Student: How does a nanobody grip a surface where charged and greasy side chains lie together, when burying a charge without a partner costs energy? The target is a DUF1659 domain-containing protein from Sphingomonadales.

Target sequence: MSELSFKIGAFNAETRAVSVTFTSGEIVHKRDVNAVLKADGSYDKTATKARVEEVAMGVAHKIDAGVITAAPADPAPSDD

Starting nanobody: EVQLVESGGGLVQAGGSLRLSCVASGIAIRDRNMAWYRQPPGNERDWVATISGGWLIYADSVKGRFTVSRDNAKNTLYLQMNSLEPEDTATYYCWDFGLNIWGQGTLVTVSS

Structure prediction before any mutation:
């Protein structure tokens, strides 16, 4: 069995998103996820976490497919 | 009729352990995407952990303390909870993504 966890960062009211860090062993994958808002426009933490859970299942599948990989420990400058 | 029935909750002191069970009937749980949620008193239901396609996915707050497992022969999903904290006090629910169903819940109370 493989394990994945994530940490939801602060809500950014300008972008209406949260930053999310996904971790599985040496793999660290960061991305913004659009937040879920309540009817009055305030941040819905519970619904946003549920959305991030759905994103996490997609991240796990991308790791299996080799699309998301571990970053090198000392990344070399890219010549491309 | 498909049912999920949670059990194993109770009163435990901080630092203690419990194992919750979710017994499914009317459907085989093998290879299904399933999750544990919890609802603290007076609060909304909150995601805890998911099992999907050979993956275990945990909320950051429970990583390293909680473990999900599945026994296909017993048609049962488990949540092993270690190093319990008062903040883990909640009614715990088992949930199936494909059917959008969960059980009646089992209450876990963690005292300091």
């Amino acid at each position: 069995m493989s394990e994945l966890s994530f940490k939801i960062g602060a809500f950014n009211a300008e972008t209406r998103a949260v930053s999310v860090t996904f971790t599985s062993g040496e793999i660290v994958h960061k991305r913004d996820v659009n937040a879920v808002l309540k009817a009055d426009g305030s941040y819905d933490k519970t619904a946003t976490k549920a959305r991030v859970e759905e994103v996490a299942m997609g991240v796990a599948h991308k790791i299996d497919a080799g699309v998301i990989t571990a970053a090198p420990a000392d990344p070399a400058p890219s010549d491309d | 009729e498909v049912q999920l029935v949670e059990s194993g909750g109770g009163l435990v002191q901080a630092g203690g352990s419990l194992r919750l069970s979710c017994v499914a009937s009317g459907i085989a749980i093998r290879d299904r995407n399933m999750a544990w949620y919890r609802q603290p008193p007076g609060n909304e239901r909150d995601w805890v952990a998911t099992i999907s396609g050979g993956w275990l996915i945990y909320a950051d707050s429970v990583k390293g303390r909680f473990t999900v497992s599945r026994d296909n022969a017993k048609n049962t999903l488990y949540l092993q909870m270690n190093s319990l904290e008062p903040e883990d006090t909640a009614t715990y629910y088992c949930w199936d993504f494909g059917l959008n169903i969960w059980g009646q819940g089992t209450l876990v109370t963690v005292s300091s």

Tutor: It has to match both shape and chemistry. All structures and outcomes here are computed, not measured. Numbering runs sequentially along each chain, without an antibody scheme. Each trial makes replacements in the template, the best binder so far. That is initially the starting nanobody, which has no reliable placement on the target.

Student: Assess whether p.Trp55Phe + p.Tyr58Asn damages predicted binding.

Tutor: It doesn't; predicted binding is stable. Both CDR2 side chains shrink, but neither design docks convincingly, so the tie says little about them. The template stays.

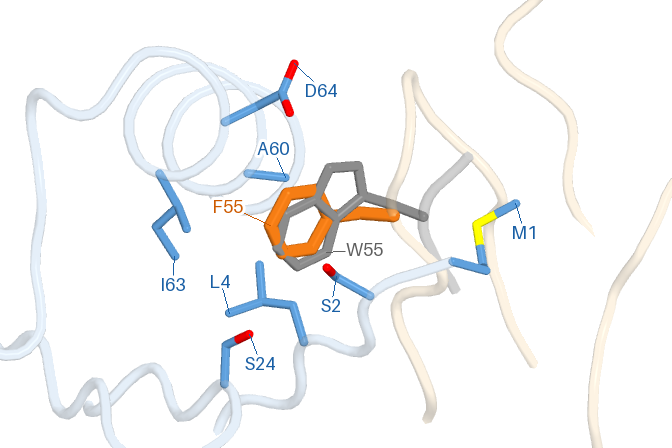
The p.Trp55Phe replacement with target Leu4, Ile63 and Asp64, showing the old side chain in gray, the new in orange and target residues in blue. Only one of the repeated predictions is pictured each time, with dashes for its possible hydrogen bonds; some don't hold up in repeat predictions, and the text doesn't count them.

Student: Tell me if p.Gly53Asp + p.Trp95Tyr compromises binding.

Tutor: No, predicted binding is about the same. CDR2 gains an acid and CDR3 a smaller ring, yet the placement remains uncertain. Neither is kept.

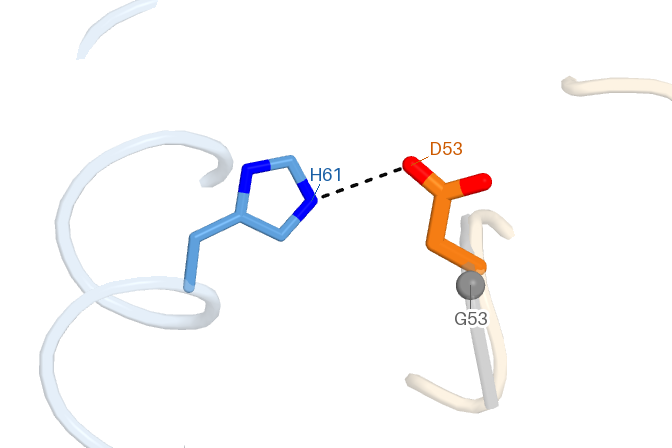
The p.Gly53Asp replacement with target His61.

Student: Should p.Gly54Met + p.Leu56Ile + p.Phe97Trp be considered a downgrade from the template?

Tutor: Yes, a predicted downgrade. This adds bulk to CDR2 and CDR3 and moves a branch closer to the backbone, but no dependable contacts explain the decline.

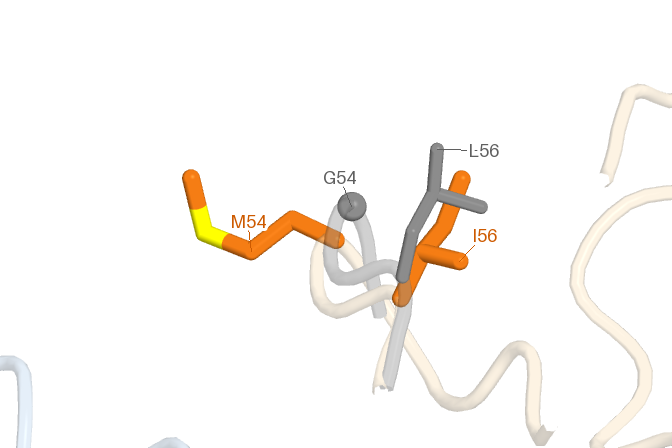
The p.Leu56Ile and p.Gly54Met replacements, with the old binder laid onto the new pose and no target residue near enough to draw.

Student: Is it true that p.Gly53Asp + p.Leu56Met would leave binding unaffected?

Tutor: No, predicted binding drops. Binder Asp53 has now appeared in a tie and a loss, with different companions and no settled pose, so its own effect is unclear.

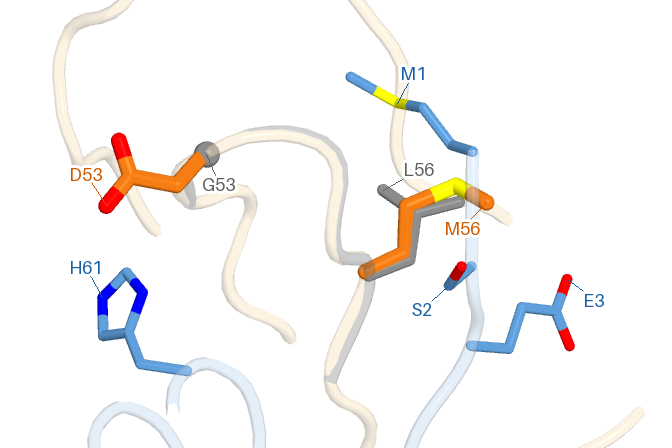
The p.Leu56Met and p.Gly53Asp replacements with target Met1, Ser2, Glu3 and His61.

Student: Judge p.Gly53Tyr + p.Gly54Asn + p.Trp55Pro: does binding drop?

Tutor: Yes, it is predicted to drop. Trading both glycines away and adding proline could restrict how CDR2 bends, though no trustworthy pose supports that inference.

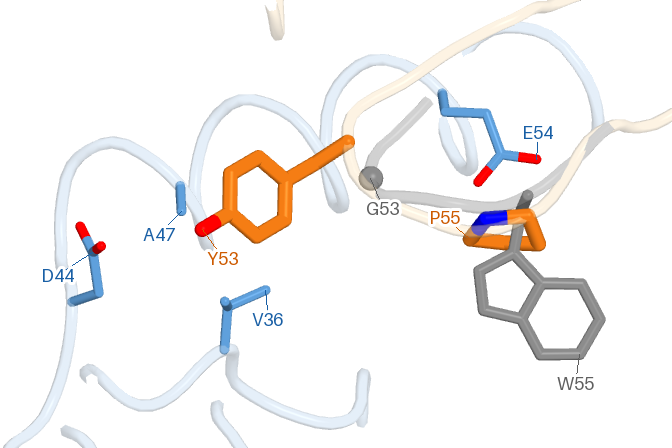
The p.Trp55Pro and p.Gly53Tyr replacements with target Val36, Asp44, Ala47 and Glu54, the old binder laid onto the new pose.

Student: Assess whether p.Ile57Val damages binding.

Tutor: It does; predicted binding suffers. This CDR2 side chain loses just one carbon, perhaps useful greasy surface, but the docking is too uncertain to say. The starting nanobody remains the template.

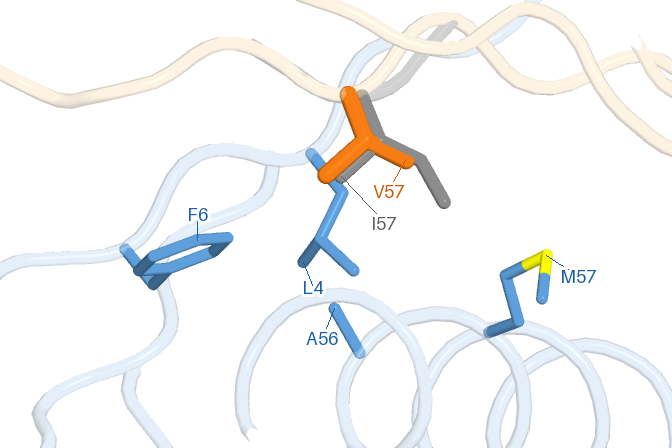
The p.Ile57Val replacement with target Leu4, Phe6, Ala56 and Met57.

Student: Tell me if p.Thr50Ile + p.Gly53Arg compromises binding.

Tutor: It doesn't; it strengthens predicted binding, and a credible pose emerges. In CDR2, Ile50 rests against Glu53 and Met57 on the target's helix, while Arg53 touches and hydrogen-bonds to target His61. Either the nonpolar contact or the long polar reach could help. Both enter the template.

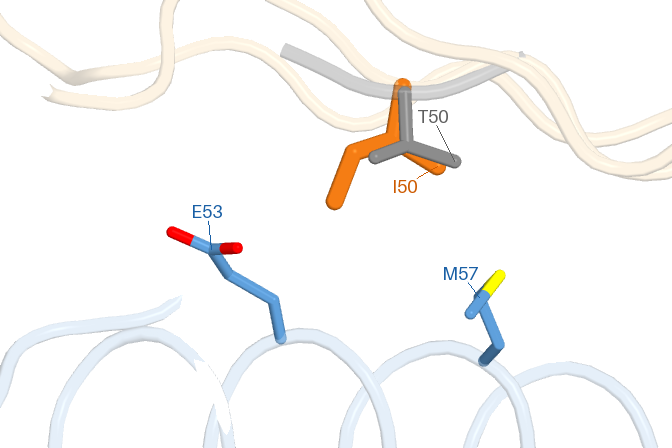
The p.Thr50Ile replacement with target Glu53 and Met57.

Student: Would p.Gly54Ser + p.Tyr58Lys + p.Phe97Met be a downgrade?

Tutor: Yes, a predicted downgrade. Binder Ser54 keeps glycine's backbone hydrogen bond to target Ser2. Lys58 swaps tyrosine's packing against target Glu3 for a salt bridge and adds a backbone bond to target Leu4. However, Met97 has no steady contact where phenylalanine met target Met57. Binder Ile50 also leaves Met57, and binder Trp47 leaves target Lys49. Lost packing may outweigh the new bonds, and the template stays.

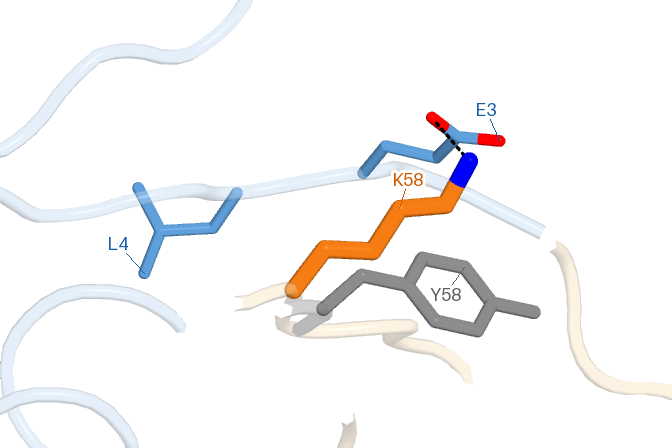
The p.Tyr58Lys replacement with target Glu3 and Leu4.

Student: Would p.Asp31Asn + p.Ile50Thr + p.Phe97Arg leave binding unaffected?

Tutor: No, predicted binding rises sharply. In CDR3, Arg97 exchanges phenylalanine's contact with target Met57 for a salt bridge to target Glu53. The restored Thr50 gives up isoleucine's packing to hydrogen-bond to that same glutamate, and binder Asp46 no longer sits near its like charge. CDR1 position 31 has no steady contact either way. Satisfying the target's acid plausibly helps, though this trial cannot divide the credit. All three carry forward.

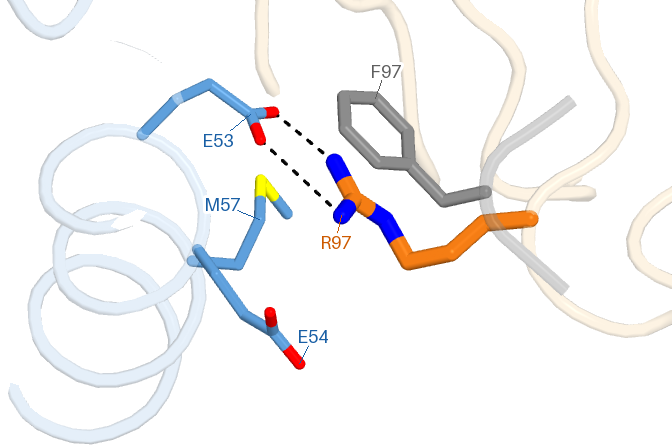
The p.Phe97Arg replacement with target Glu53, Glu54 and Met57.

Student: Judge p.Ser52Thr: does binding drop?

Tutor: No, it climbs in the prediction. The CDR2 serine only grazes target Met1 and Met57, whereas threonine settles against Met57. Its extra methyl group probably improves the fit while preserving a hydroxyl. Thr52 joins the template.

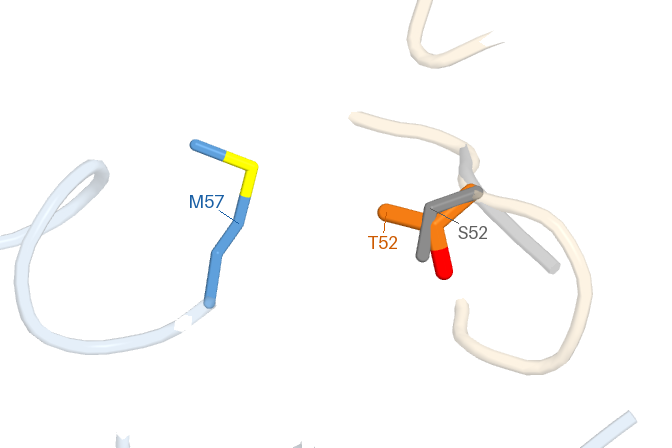
The p.Ser52Thr replacement with target Met57.

Student: Assess whether p.Thr52Val + p.Trp55His + p.Ala59Asp damages binding.

Tutor: It does; predicted binding suffers greatly. Binder Trp55 spans target Ser2, Glu3, Leu4, Ser24, Ala60, Ile63 and Asp64, hydrogen-bonding to the last. Histidine hydrogen-bonds to Ser2 and Asp64 but nestles only against Ala60 and Asp64. Val52 merely brushes target Met1 and Met57, and binder Ile57 loses target Leu4. Asp59 turns alanine's faint contact with target Lys49 into a salt bridge, while binder Asp60 loses its bridge to target Lys7. Again, new polar bonds seem poor compensation for lost packing. None is kept.

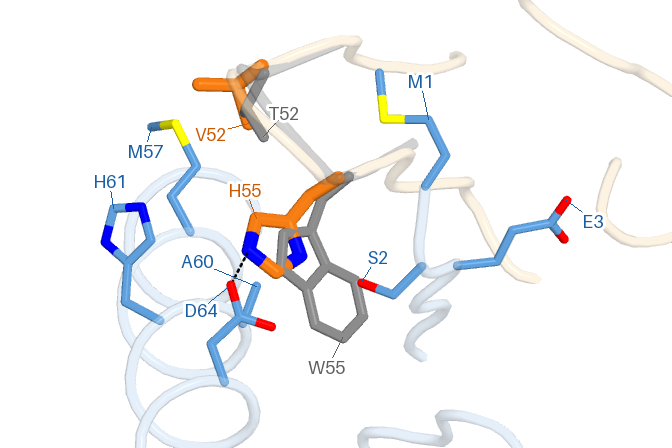
The p.Trp55His and p.Thr52Val replacements with target Ser2, Met57, Ala60 and Asp64.

Student: Tell me if p.Arg97Phe compromises binding.

Tutor: Yes, predicted binding is badly compromised. Arginine by now both bridges to target Glu53 and lies against target Met57. Phenylalanine touches both but supplies no charge, and the bridge from binder Asp60 to target Lys7 also disappears. This lone reversal isolates the value of Arg97, most likely its charge pairing.

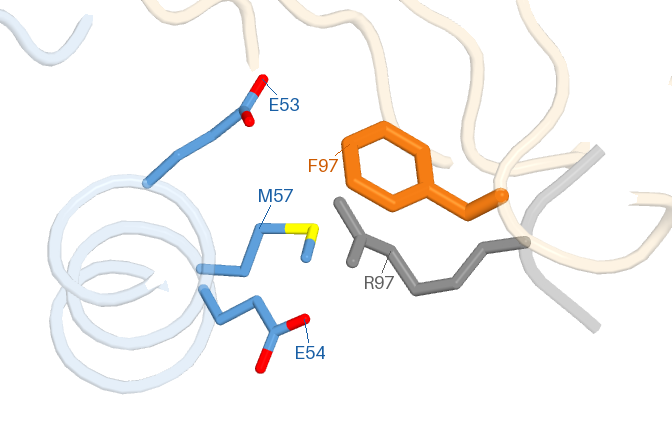
The p.Arg97Phe replacement with target Glu53, Glu54 and Met57.

Student: Should p.Gly54Ala + p.Arg97Tyr count as a downgrade?

Tutor: Yes, a large predicted downgrade. Ala54 retains the backbone bond to target Ser2. Tyr97 contacts target Glu53 and Met57 and hydrogen-bonds to the glutamate, but a neutral hydroxyl appears a weak substitute for a salt bridge. Binder Thr52 also loses Met57, and the alanine may share the blame. The template keeps Gly54 and Arg97.

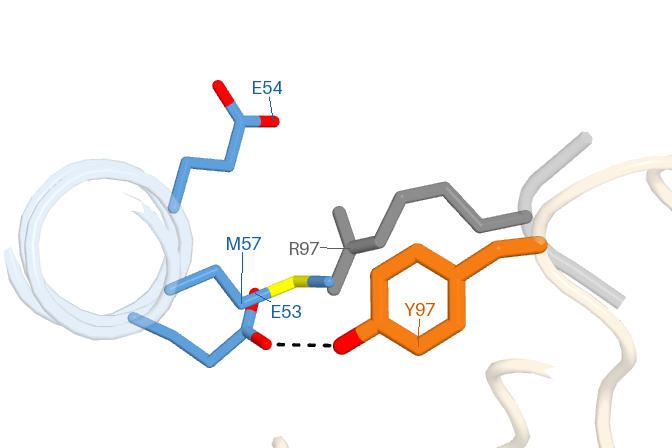
The p.Arg97Tyr replacement with target Glu53, Glu54 and Met57.

Student: Is it true that p.Thr50Leu + p.Ala59Pro would leave binding unaffected?

Tutor: No, predicted binding rises. Leu50 trades threonine's hydrogen bond to target Glu53 for contact with target Met57. Pro59 fits against target Phe6 and Lys49, where alanine only skims the lysine. Framework Asp46 and Trp47 gain contacts with that lysine, including hydrogen bonding from Trp47 to its backbone. Closer packing may explain the gain, which comes despite binder Asp60 losing its bridge to target Lys7. Both enter the template.

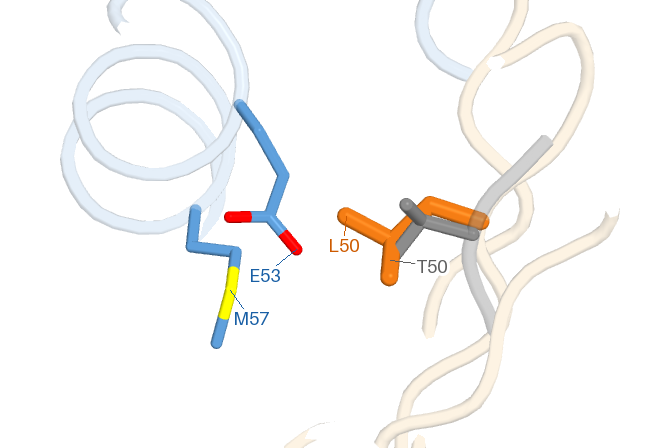
The p.Thr50Leu replacement with target Glu53 and Met57.

Student: Judge p.Trp55Tyr + p.Arg97Thr: does binding drop?

Tutor: Yes, predicted binding drops steeply, and the pose becomes unreliable. The binder gives up both the broad indole reaching from target Leu4 to Asp64 and the charge paired with target Glu53. Their separate costs cannot be told apart.

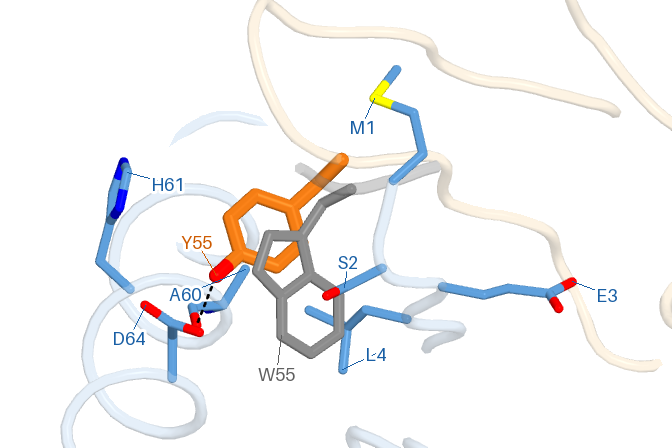
The p.Trp55Tyr replacement with target Leu4, Ala60, His61 and Asp64.

Student: Assess whether p.Asn33Met + p.Leu50Tyr + p.Ile57Pro damages binding.

Tutor: It does; predicted binding suffers heavily, with no dependable placement left. In the template, Asn33 and Leu50 touch target Met57, and Ile57 sits against target Leu4, Phe6 and Ala56. Larger residues might crowd the methionine, while proline could distort the CDR2 strand that pairs with the target. Any could contribute, and none is kept.

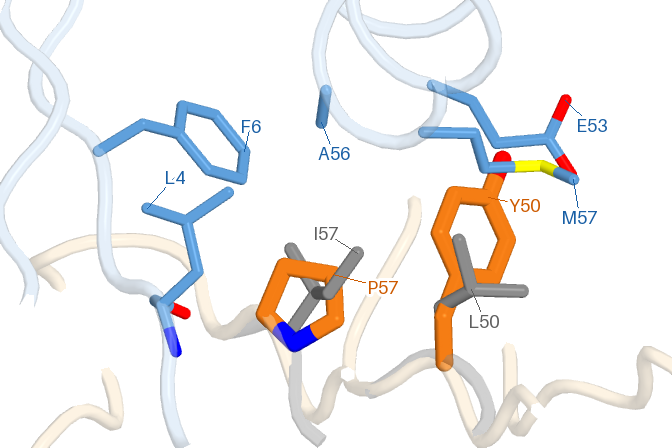
The p.Ile57Pro and p.Leu50Tyr replacements with target Leu4, Phe6, Glu53, Ala56 and Met57, the variant laid onto the earlier design's pose.

Student: Tell me if p.Leu50Met compromises binding.

Tutor: Yes, predicted binding is severely compromised. Methionine keeps leucine's contact with target Met57 and adds target Glu53, while binder Trp47 loses its hydrogen bond to the backbone of target Lys49. Side-chain shape may matter, but these contacts hardly explain so large a loss. Leu50 stays.

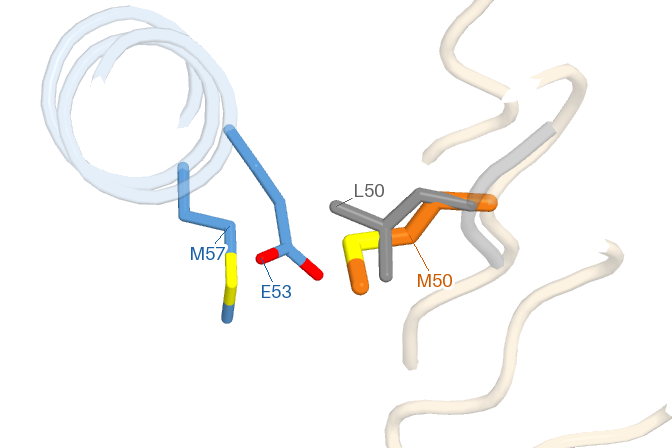
The p.Leu50Met replacement with target Glu53 and Met57.

Student: Which design is best overall?

Tutor: The one carrying p.Asp31Asn + p.Thr50Leu + p.Ser52Thr + p.Gly53Arg + p.Ala59Pro + p.Phe97Arg. It has a confident modelled interface and far better predicted binding than the start, although Asn31 and Arg53 show no steady target contact in it.

Final sequence: EVQLVESGGGLVQAGGSLRLSCVASGIAIRNRNMAWYRQPPGNERDWVALITRGWLIYPDSVKGRFTVSRDNAKNTLYLQMNSLEPEDTATYYCWDRGLNIWGQGTLVTVSS

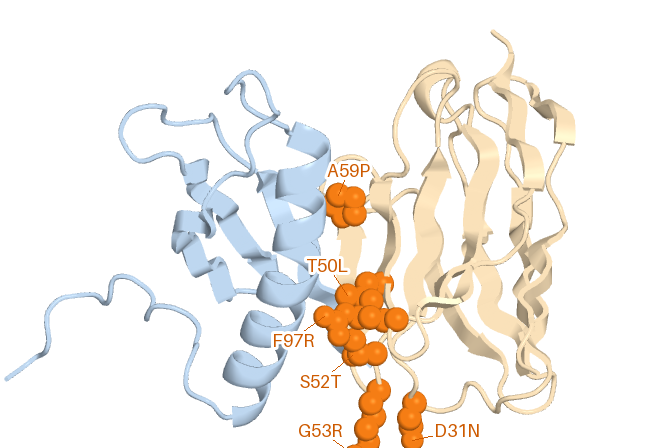
The whole final complex, with the target pale blue, the binder pale orange and side chains differing from the start as orange spheres.

Student: What does this target want from a binder?

Tutor: The predictions favor a binder that pairs with the target's first strand while covering the neighboring helix. Binder Gly54, Leu56, Tyr58 and Asp60 make backbone hydrogen bonds along target Ser2, Leu4 and Phe6. Between strand and helix, they suggest keeping a broad aromatic, Trp55, and a branched hydrophobe, Ile57.

On the helix, the predictions favor positively charged Arg97 for target Glu53, with Leu50 and compact Thr52 against target Met57. Binder Pro59 and Trp47 cover target Phe6 and Lys49, and binder Asp46 pairs with that lysine's charge. The evidence is firmest for Arg97, Thr52 and Leu50, each compared through a lone replacement.

The predictions argue against a neutral residue at binder position 97, methionine at 50, and giving up packing to gain polar bonds. Smaller rings at 55 and proline at 57 also look risky, though they appear only alongside other replacements.